# Design review: a minibinder for a heme NO-binding domain

The target is a heme NO-binding domain-containing protein from Alphaproteobacteria.

Target sequence: MYGMVNEGIRSFVLTHHGAQTWDDICQIAALPDKEFQDMQRYDDSVTYELVGAISDRMELSDTEAMTAFGSYWIDYAGGSRFGPLMTRAGPGFLDQLRGLDDMHAQVKHAMPDLRPPSFTLEHQSEDIYHLHYVSQRSGLDAMVIGMLHGLAEETGESIDVRQVAEKSDGVDHSVFEITLLRTG

Starting binder sequence: SSSSSSSRTRRKLLLGIAQGALFIAMMPISYLEEFGDEDDEEEQELLEQYKDMARELWDVIDREAAQ

Computed backbone of the complex, before any changes:
Amino acid sequence: MYGMVNEGIRSFVLTHHGAQTWDDICQIAALPDKEFQDMQRYDDSVTYELVGAISDRMELSDTEAMTAFGSYWIDYAGGSRFGPLMTRAGPGFLDQLRGLDDMHAQVKHAMPDLRPPSFTLEHQSEDIYHLHYVSQRSGLDAMVIGMLHGLAEETGESIDVRQVAEKSDGVDHSVFEITLLRTG
Amino acid sequence: SSSSSSSRTRRKLLLGIAQGALFIAMMPISYLEEFGDEDDEEEQELLEQYKDMARELWDVIDREAAQ
Repeated sequence: MYGMVNEGIRSFVLTHHGAQTWDDICQIAALPDKEFQDMQRYDDSVTYELVGAISDRMELSDTEAMTAFGSYWIDYAGGSRFGPLMTRAGPGFLDQLRGLDDMHAQVKHAMPDLRPPSFTLEHQSEDIYHLHYVSQRSGLDAMVIGMLHGLAEETGESIDVRQVAEKSDGVDHSVFEITLLRTG
Repeated sequence: SSSSSSSRTRRKLLLGIAQGALFIAMMPISYLEEFGDEDDEEEQELLEQYKDMARELWDVIDREAAQ
């Protein structure tokens, strides 16, 4: 795995659990290095040992962890050297959410051998939007909800999110209803 | 229950980590594909590294989401 994966793990642990927890995880995983270079390759066992050590040491519920990861990764991306790319689409929540879908469409064009999900935004009425999450994969819905809240925080928007369709219920994709709470 | 809850937690954690890393890798891919200089060898090498990273992460997500 590239070191960016392991650096993302390190950054999450440092932010949410502190340096002592990170030192303990590195010791459990028997890691030679405690920091990683984003563009350097590491043995896949490094990532799997880190995941194992985190799973064993931390009390994570499935939904809470996935939602927290979604929100965290948006915040991490905003602080990265590519954070200005997130704001190119505009300063607002809807601007950046549309920019996210454009990015996935661009990557799909650039890398046609990938099958990235799509995030199609549909205006319903006034301040109500539907986000159509089309993916061949399951189990990422809670992370998408976390991402939406992360984008709202990044842009200073107040939102409500509820899932109105789930792929497994005779529906071929997930749908999230987003309500902008601008005057509340 | 002694069932696979620990294995399920590890799978969910790996999915979240891989998806987040993929999100970060997509940003430079999108930017360099649109605005990069095709004659700049260093930029093209960096673009290919981010594409290779994205392929690897996508393979991880596909494996773990299929379970």

All structures and effects on binding here are computed, not measured, and each outcome reflects how a structure prediction model rates the interface.

## 1. Ala21Asn, Asp52Gly, Met53Tyr

Binder Ala21 grazes target Met4, Val5 and Trp73, Asp52 bonds with target Tyr2 and Arg41, and Met53 lies against target Tyr2, Met4 and Met39. The mutant scores far below the starting design, which remains the running best.

Asn21 and Tyr53 both meet target Val5, Tyr53 leaves target Met39, and Gly52 has no steady partner. Crowding near the target's N-terminus, the lost salt bridge, or both could be responsible.

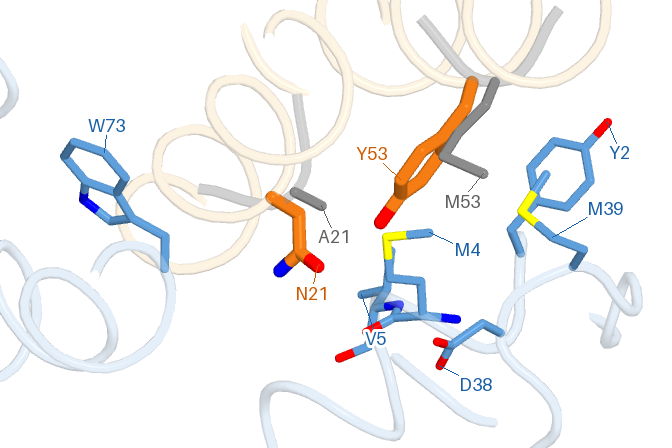
Met53Tyr and Ala21Asn near target Tyr2, Met4 and Val5, with old side chains gray, new ones orange and target residues blue. The close-ups each come from a single predicted structure, whose polar contacts are dashed; the text counts only contacts that most of the models share.

## 2. Leu14Tyr, Pro28Arg, Phe35Tyr

Binder Leu14 touches target Tyr48 and Val51, while Pro28 and Phe35 rest on target Phe82 and Arg88, respectively. This mutant scores about level with the running best and is set aside.

Tyr14 adds target Met1 and Thr47, and the other two keep their partners. These sites seem to accept larger side chains without evident benefit.

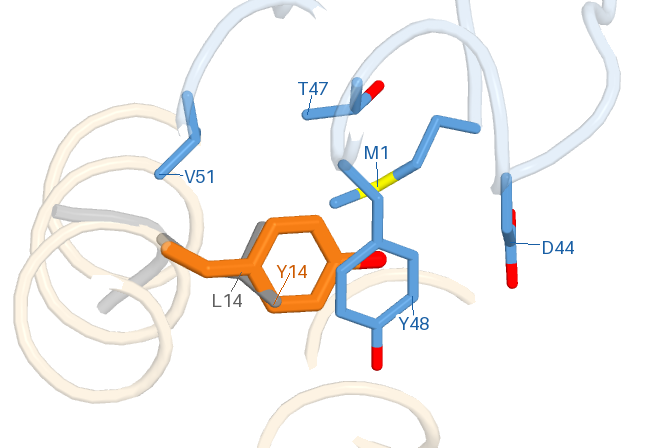
Leu14Tyr beside target Met1, Thr47, Tyr48 and Val51.

## 3. Arg8His, Ser30Leu, Lys51Trp

Binder Arg8 forms a salt bridge with target Asp62, Ser30 meets target Met103 and Gln106, and Lys51 lies along target Met111. Together the swaps score below the running best.

His8 trades the salt bridge for a hydrogen bond, Leu30 adds target Val107, and Trp51 adds target Ala110 and Leu114. Binder Met26, Glu33 and Arg55 lose contacts on the same target helix, so the added bulk may displace them.

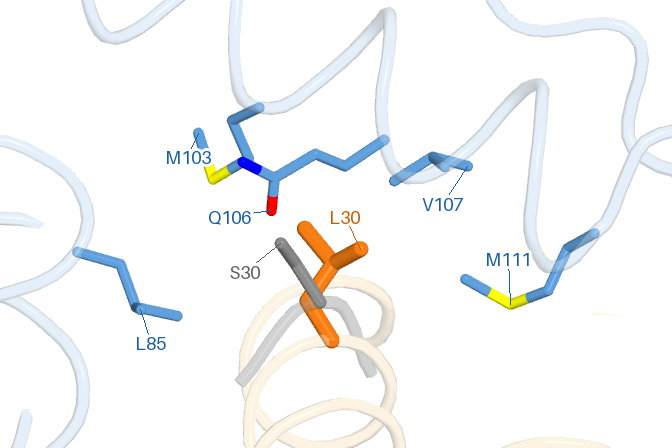
Ser30Leu facing target Met103, Gln106 and Val107.

## 4. Ile17Asn, Gly20Ala, Met27Tyr

Binder Ile17 contacts target Ile9 and Phe69, Gly20 skims target Trp73 and Met143, and Met27 sits among target Phe82, Leu85, Met86 and Met103. The score hardly moves, and the starting design stays.

Asn17 hydrogen-bonds to target Trp73 and Ala20 leans on it, but binder Gly16 loses its backbone bond to that ring. Tyr27 gives up target Phe82. Gains and losses may cancel.

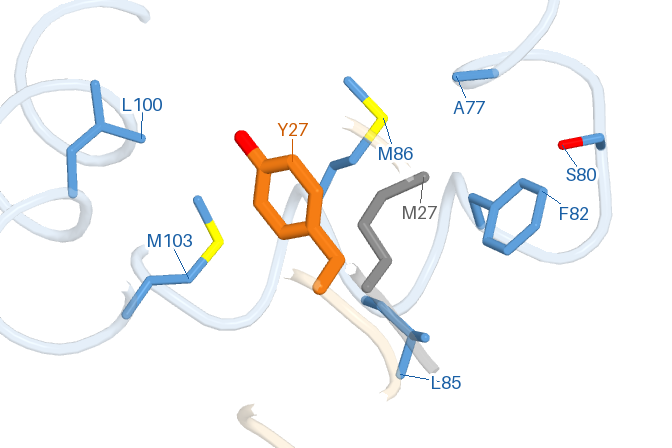
Met27Tyr among target Phe82, Leu85, Met86 and Met103.

## 5. Thr9Arg, Gly16Ala, Gln19Tyr

Binder Thr9 only brushes target Ser55, Leu60 and Asp62, Gly16 bonds through its backbone to target Trp73, and Gln19 touches target Met143. The mutant scores above the starting design and becomes the running best, carrying all three swaps forward.

Arg9 hydrogen-bonds to the backbone of target Ser55, Met58 and Leu60 and pairs with target Asp62. This is the end of a helix, where free carbonyls suit arginine. Ala16 gains target Phe69 and Met143. Tyr19 lies against target Leu140, Met143 and Met147 and hydrogen-bonds to target His104, a good setting for a ring with a polar tip. Any of the three could contribute.

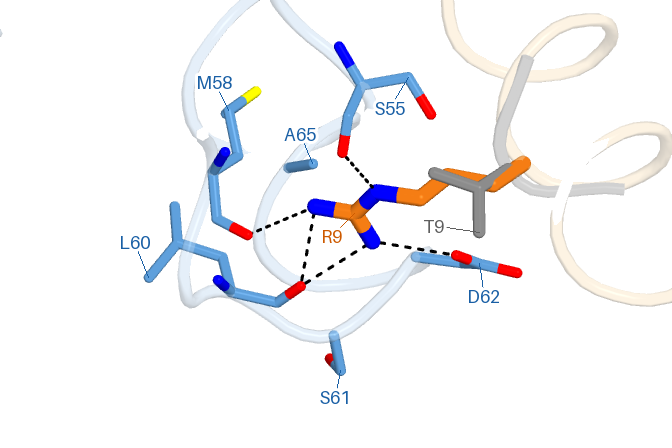
Thr9Arg beside target Ser55, Met58, Leu60 and Asp62.

## 6. Lys12Met, Met26Thr, Ala65Leu

Binder Lys12 pairs with target Asp62 and touches target Met66. Binder Met26 meets target Met103, His104 and Val107, and the binder's Ala65 grazes target Arg137 and Ser138. The result is roughly a tie with the running best, so nothing is kept.

Met12 and Thr26 retain their neighbours, minus the salt bridge, and Leu65 settles against target Arg137. That added contact may offset the lost polar ones, which include binder Tyr19's hydrogen bond.

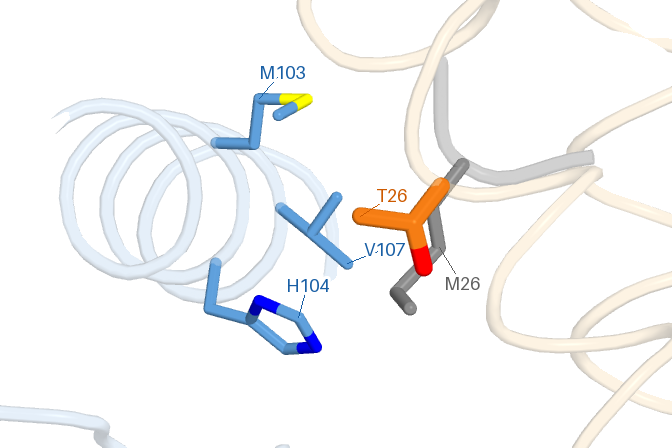
Met26Thr against target Met103, His104 and Val107.

## 7. Lys12Arg, Ile24Val, Glu56Arg

Binder Lys12 and Glu56 form salt bridges with target Asp62 and Arg41, respectively, and Ile24 nestles among target Met4, Trp73, Tyr76, Ala77 and Phe82. Scoring on a par with the running best, the mutant is not adopted.

Val24 loses only target Phe82. Both salt bridges go, and Arg56 puts a like charge beside target Arg41, suggesting that neither pair is essential.

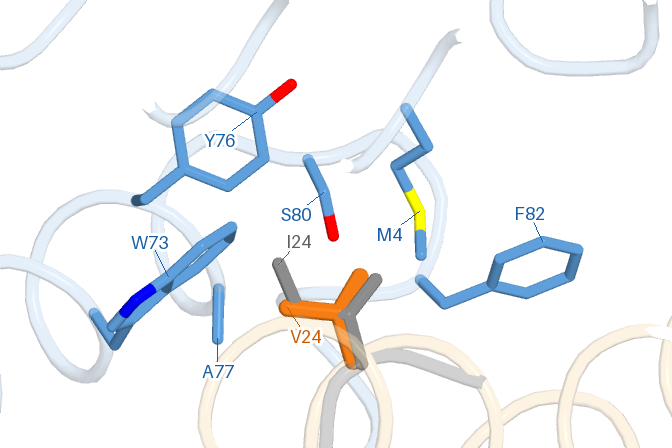
Ile24Val among target Met4, Trp73, Tyr76 and Phe82.

## 8. Ala21Leu, Tyr31Phe, Ala65Gly

In the binder, Ala21 touches target Val5, Tyr31 rests on target Leu85, and Ala65 is at the fringe of target Arg137. This combination scores below the running best.

Leu21 reaches target Trp73 as binder Ile24 loses it, while Phe31 and Gly65 change contacts little. Leucine may crowd its neighbour, though glycine could also loosen the helix end.

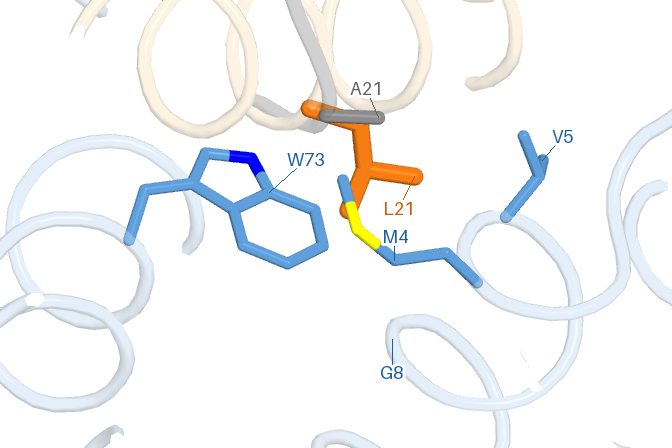
Ala21Leu near target Val5 and Trp73.

## 9. Gly20Lys, Ser30Gln, Ala54Glu

Binder Gly20 lies just within reach of target Trp73 and Met143, Ser30 hydrogen-bonds to target Gln106, and Ala54 skims target Met111 and Leu114. The score falls far below that of the running best.

Lys20 meets target Phe69, Gln30 loses the hydrogen bond, and Glu54 stays marginal. Binder Arg9 also loses backbone bonds. Charges in hydrophobic surroundings are a likely cost and may shift the helix.

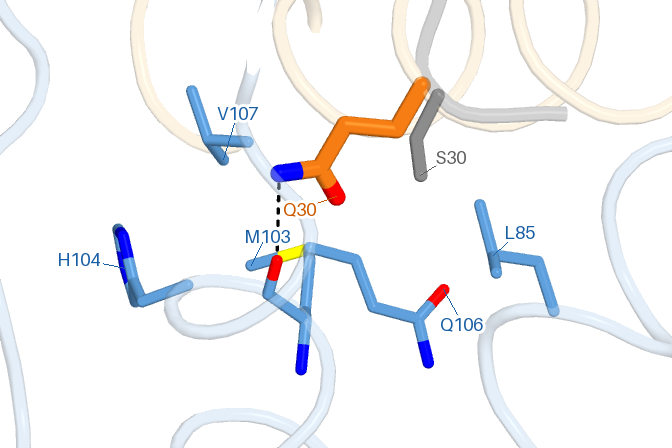
Ser30Gln beside target Met103, Gln106 and Val107.

## 10. Ala16Leu, Glu56Leu, Ile61Met

Binder Ala16 fits against target Phe69 and Met143, Glu56 bonds with target Tyr2 and Arg41, and Ile61 touches target Arg137. These swaps score far below the running best.

Leu16 adds target Met66 and Leu140, Leu56 loses its polar bonds, and Met61 keeps its partner. Binder Arg9 and Tyr19 both shed hydrogen bonds. Since mutant 7 tolerates losing Glu56, overfilling at position 16 is the likelier cause.

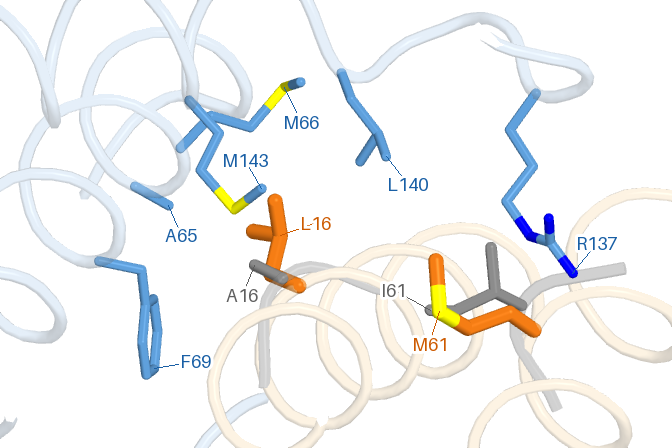
Ala16Leu and Ile61Met with target Met66, Phe69, Arg137 and Met143.

## 11. Leu13Ala, Ile24Leu, Leu57Glu

Binder Leu13 contacts target Ser55, Met58 and Phe69, Ile24 occupies the patch around target Trp73, and Leu57 brushes target Val5. The mutant comes in below the running best.

Ala13 scarcely reaches the target, Leu24 keeps the same partners, and Glu57 presses a carboxylate against target Val5. Lost hydrophobic contact and a poorly placed charge are both plausible reasons.

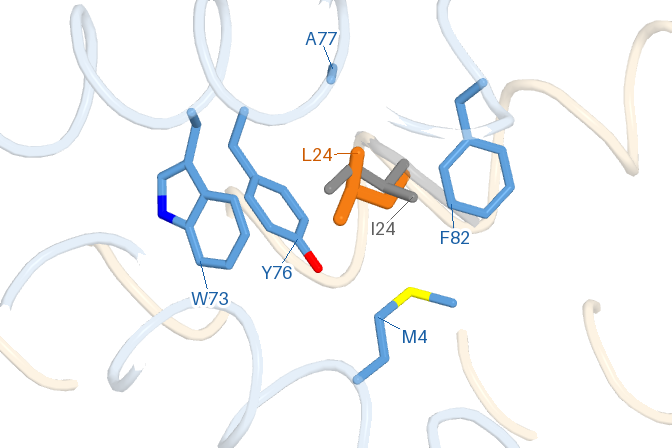
Ile24Leu among target Met4, Trp73, Tyr76, Ala77 and Phe82.

## 12. Ser5Pro, Ser30Ala, Trp58Tyr

Binder Ser5 has no lasting contact, Ser30 meets target Met103 and Gln106, and Trp58 covers target Leu114, Pro116, Pro117 and Arg137. With the score essentially unchanged, the running best stands.

Pro5 remains free, Ala30 touches target Gln106 without a hydrogen bond, and Tyr58 loses only target Pro117. That bond and the larger ring both appear dispensable.

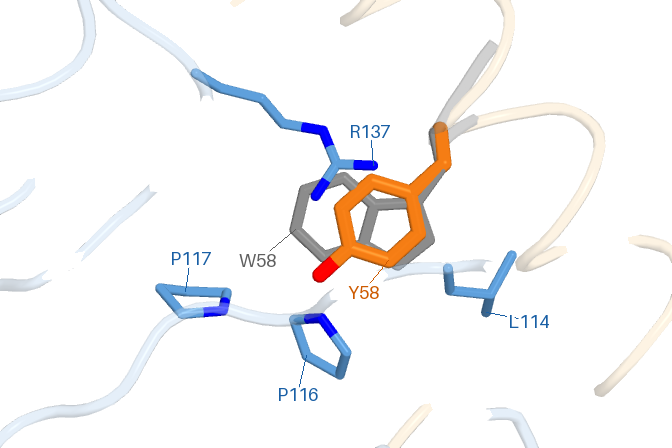
Trp58Tyr beside target Leu114, Pro116, Pro117 and Arg137.

## 13. Arg9Trp, Ala16Met, Met53Leu

Binder Arg9 holds the target backbone around Met58, Ala16 meets target Phe69 and Met143, and Met53 touches target Tyr2, Met4 and Met39. Replacing them puts the score far below the running best.

Trp9 keeps none of arginine's polar bonds, Met16 extends to target Met66, and Leu53 loses target Met39. The broken network may matter most, although bulk at 16 again coincides with loss of binder Tyr19's hydrogen bond.

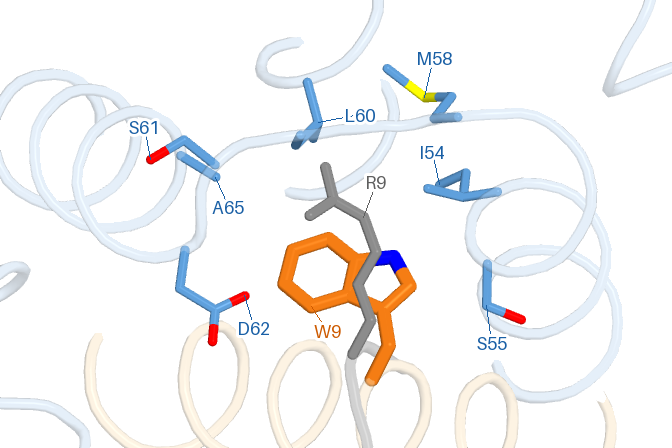
Arg9Trp near target Ser55, Met58, Leu60 and Asp62.

## 14. Phe23Tyr, Met27Leu, Gln49Met

Binder Phe23 sits among target Ile74, Ala77, Leu100, Met103 and Met147, Met27 covers the patch around target Met86, and Gln49 touches target Met39. The mutant scores about even with the running best and is not retained.

All three new residues keep the old partners, which suggests that these swaps preserve the fit.

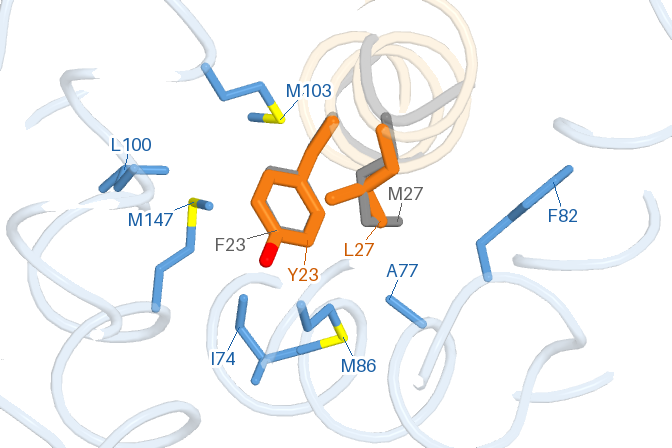
Phe23Tyr and Met27Leu among target Ile74, Met86, Leu100 and Met103.

## 15. Ile17Val, Ala21Ser, Ala54Ser

Binder Ile17 touches target Ile9 and Phe69, Ala21 meets target Val5, and Ala54 grazes target Met111 and Leu114. The swaps score neither clearly above nor below the running best, which stays.

Val17 and Ser21 hold the same contacts, and Ser54 remains peripheral. Set beside the asparagine and leucine mutants, serine suggests that small size is what position 21 needs.

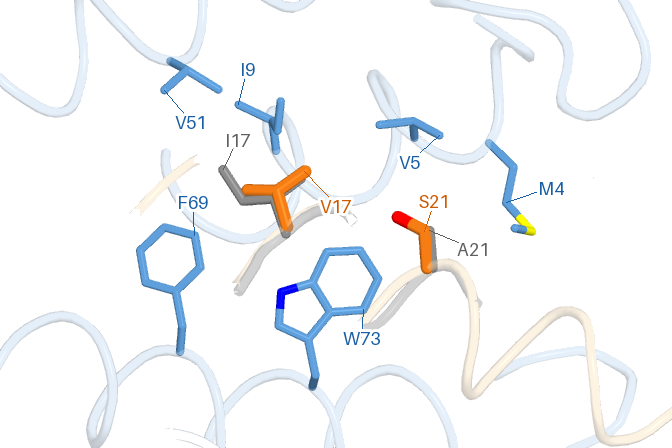
Ile17Val and Ala21Ser near target Val5, Ile9 and Phe69.

## 16. Lys12Arg, Ile17Pro, Arg55His

Binder Lys12 contacts target Asp62 and Met66, Ile17 meets target Ile9 and Phe69, and Arg55 lies on target Met111. Here the score drops below the running best.

Arg12 leaves its partners, Pro17 keeps its own, and His55 adds target Leu114. Nearby, binder Leu13 loses target Met58 and Phe69. Earlier mutants tolerate Arg12, Asn17 and Val17, so proline distorting the helix is the likeliest explanation.

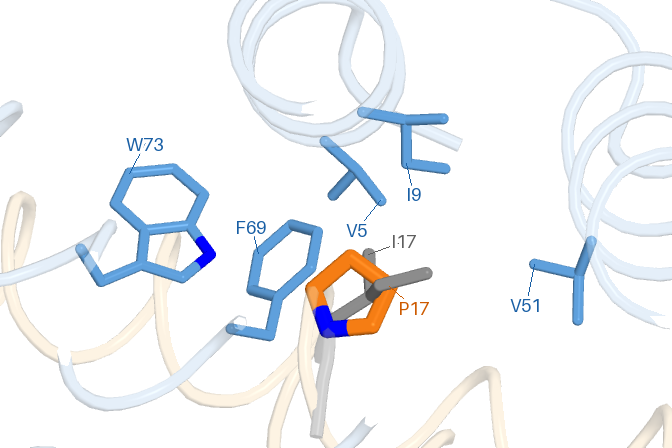
Ile17Pro beside target Ile9 and Phe69.

## 17. Ala18Val, Phe23Tyr, Trp58Tyr

Binder Ala18 has no steady partner, Phe23 fills the pocket by target Leu100, and Trp58 lies on the target loop around Pro116. The mutant scores above the running best and replaces it, with all three swaps kept.

Val18 lightly brushes target Val5, Tyr23 loses target Ala77, and Tyr58 loses target Pro117. The contacts do not explain the gain. Each tyrosine appears earlier in a level-scoring mutant, so Val18 or the combination may matter, but no swap is isolated.

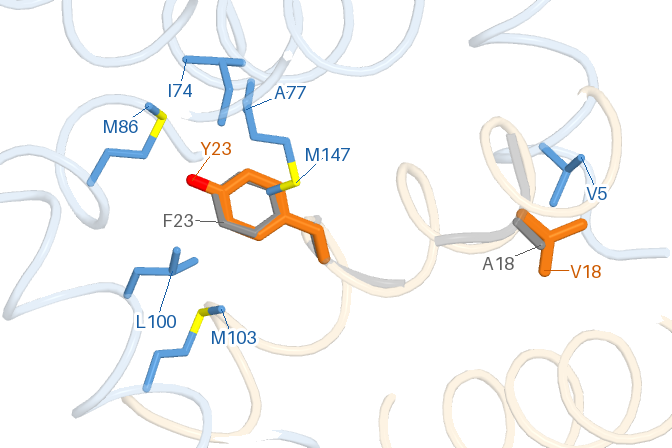
Phe23Tyr and Ala18Val with target Val5, Ile74, Leu100 and Met147.

## The final design

Mutant 17 is the overall best and scores far above the start, with a confidently predicted interface. It carries Thr9Arg, Gly16Ala, Ala18Val, Gln19Tyr, Phe23Tyr and Trp58Tyr.

Final binder sequence: SSSSSSSRRRRKLLLAIVYGALYIAMMPISYLEEFGDEDDEEEQELLEQYKDMARELYDVIDREAAQ

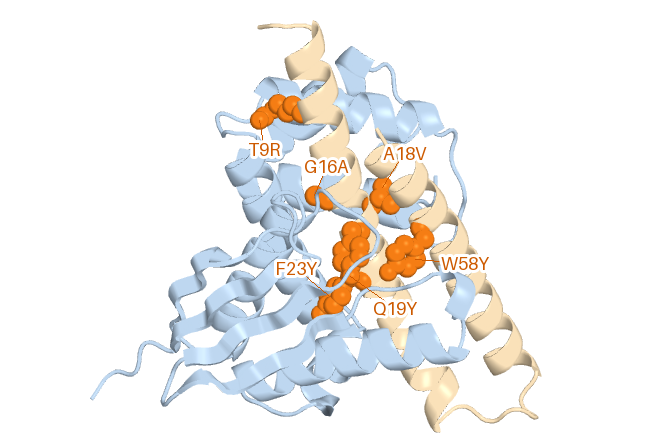
The final complex, with the target pale blue, the binder pale orange and side chains that differ from the start as orange spheres.

## What this target wants

The predictions favor a largely hydrophobic first helix secured by polar anchors, although grouped swaps make each preference an inference. Binder Arg9 caps the target helix ending near Met58 and pairs with target Asp62, while Tyr19 spans target Met143 and His104. The binder's core uses leucine at 13, an aromatic ring at 23, and hydrophobic side chains at 24 and 27. On its second helix, the predictions favor methionine at 53, reaching target Met39, and an aromatic residue at 58, against target Pro116.

Binder positions 16, 20, 21 and 30 are best kept small: alanine at 16, glycine or alanine at 20, and alanine or serine at the other two. The salt bridges from binder 12 and 56 appear negotiable. The predictions argue against bulk at the small positions, even when it adds contacts, against charges at binder 20, 54 or 57, and against proline in the middle of the first helix.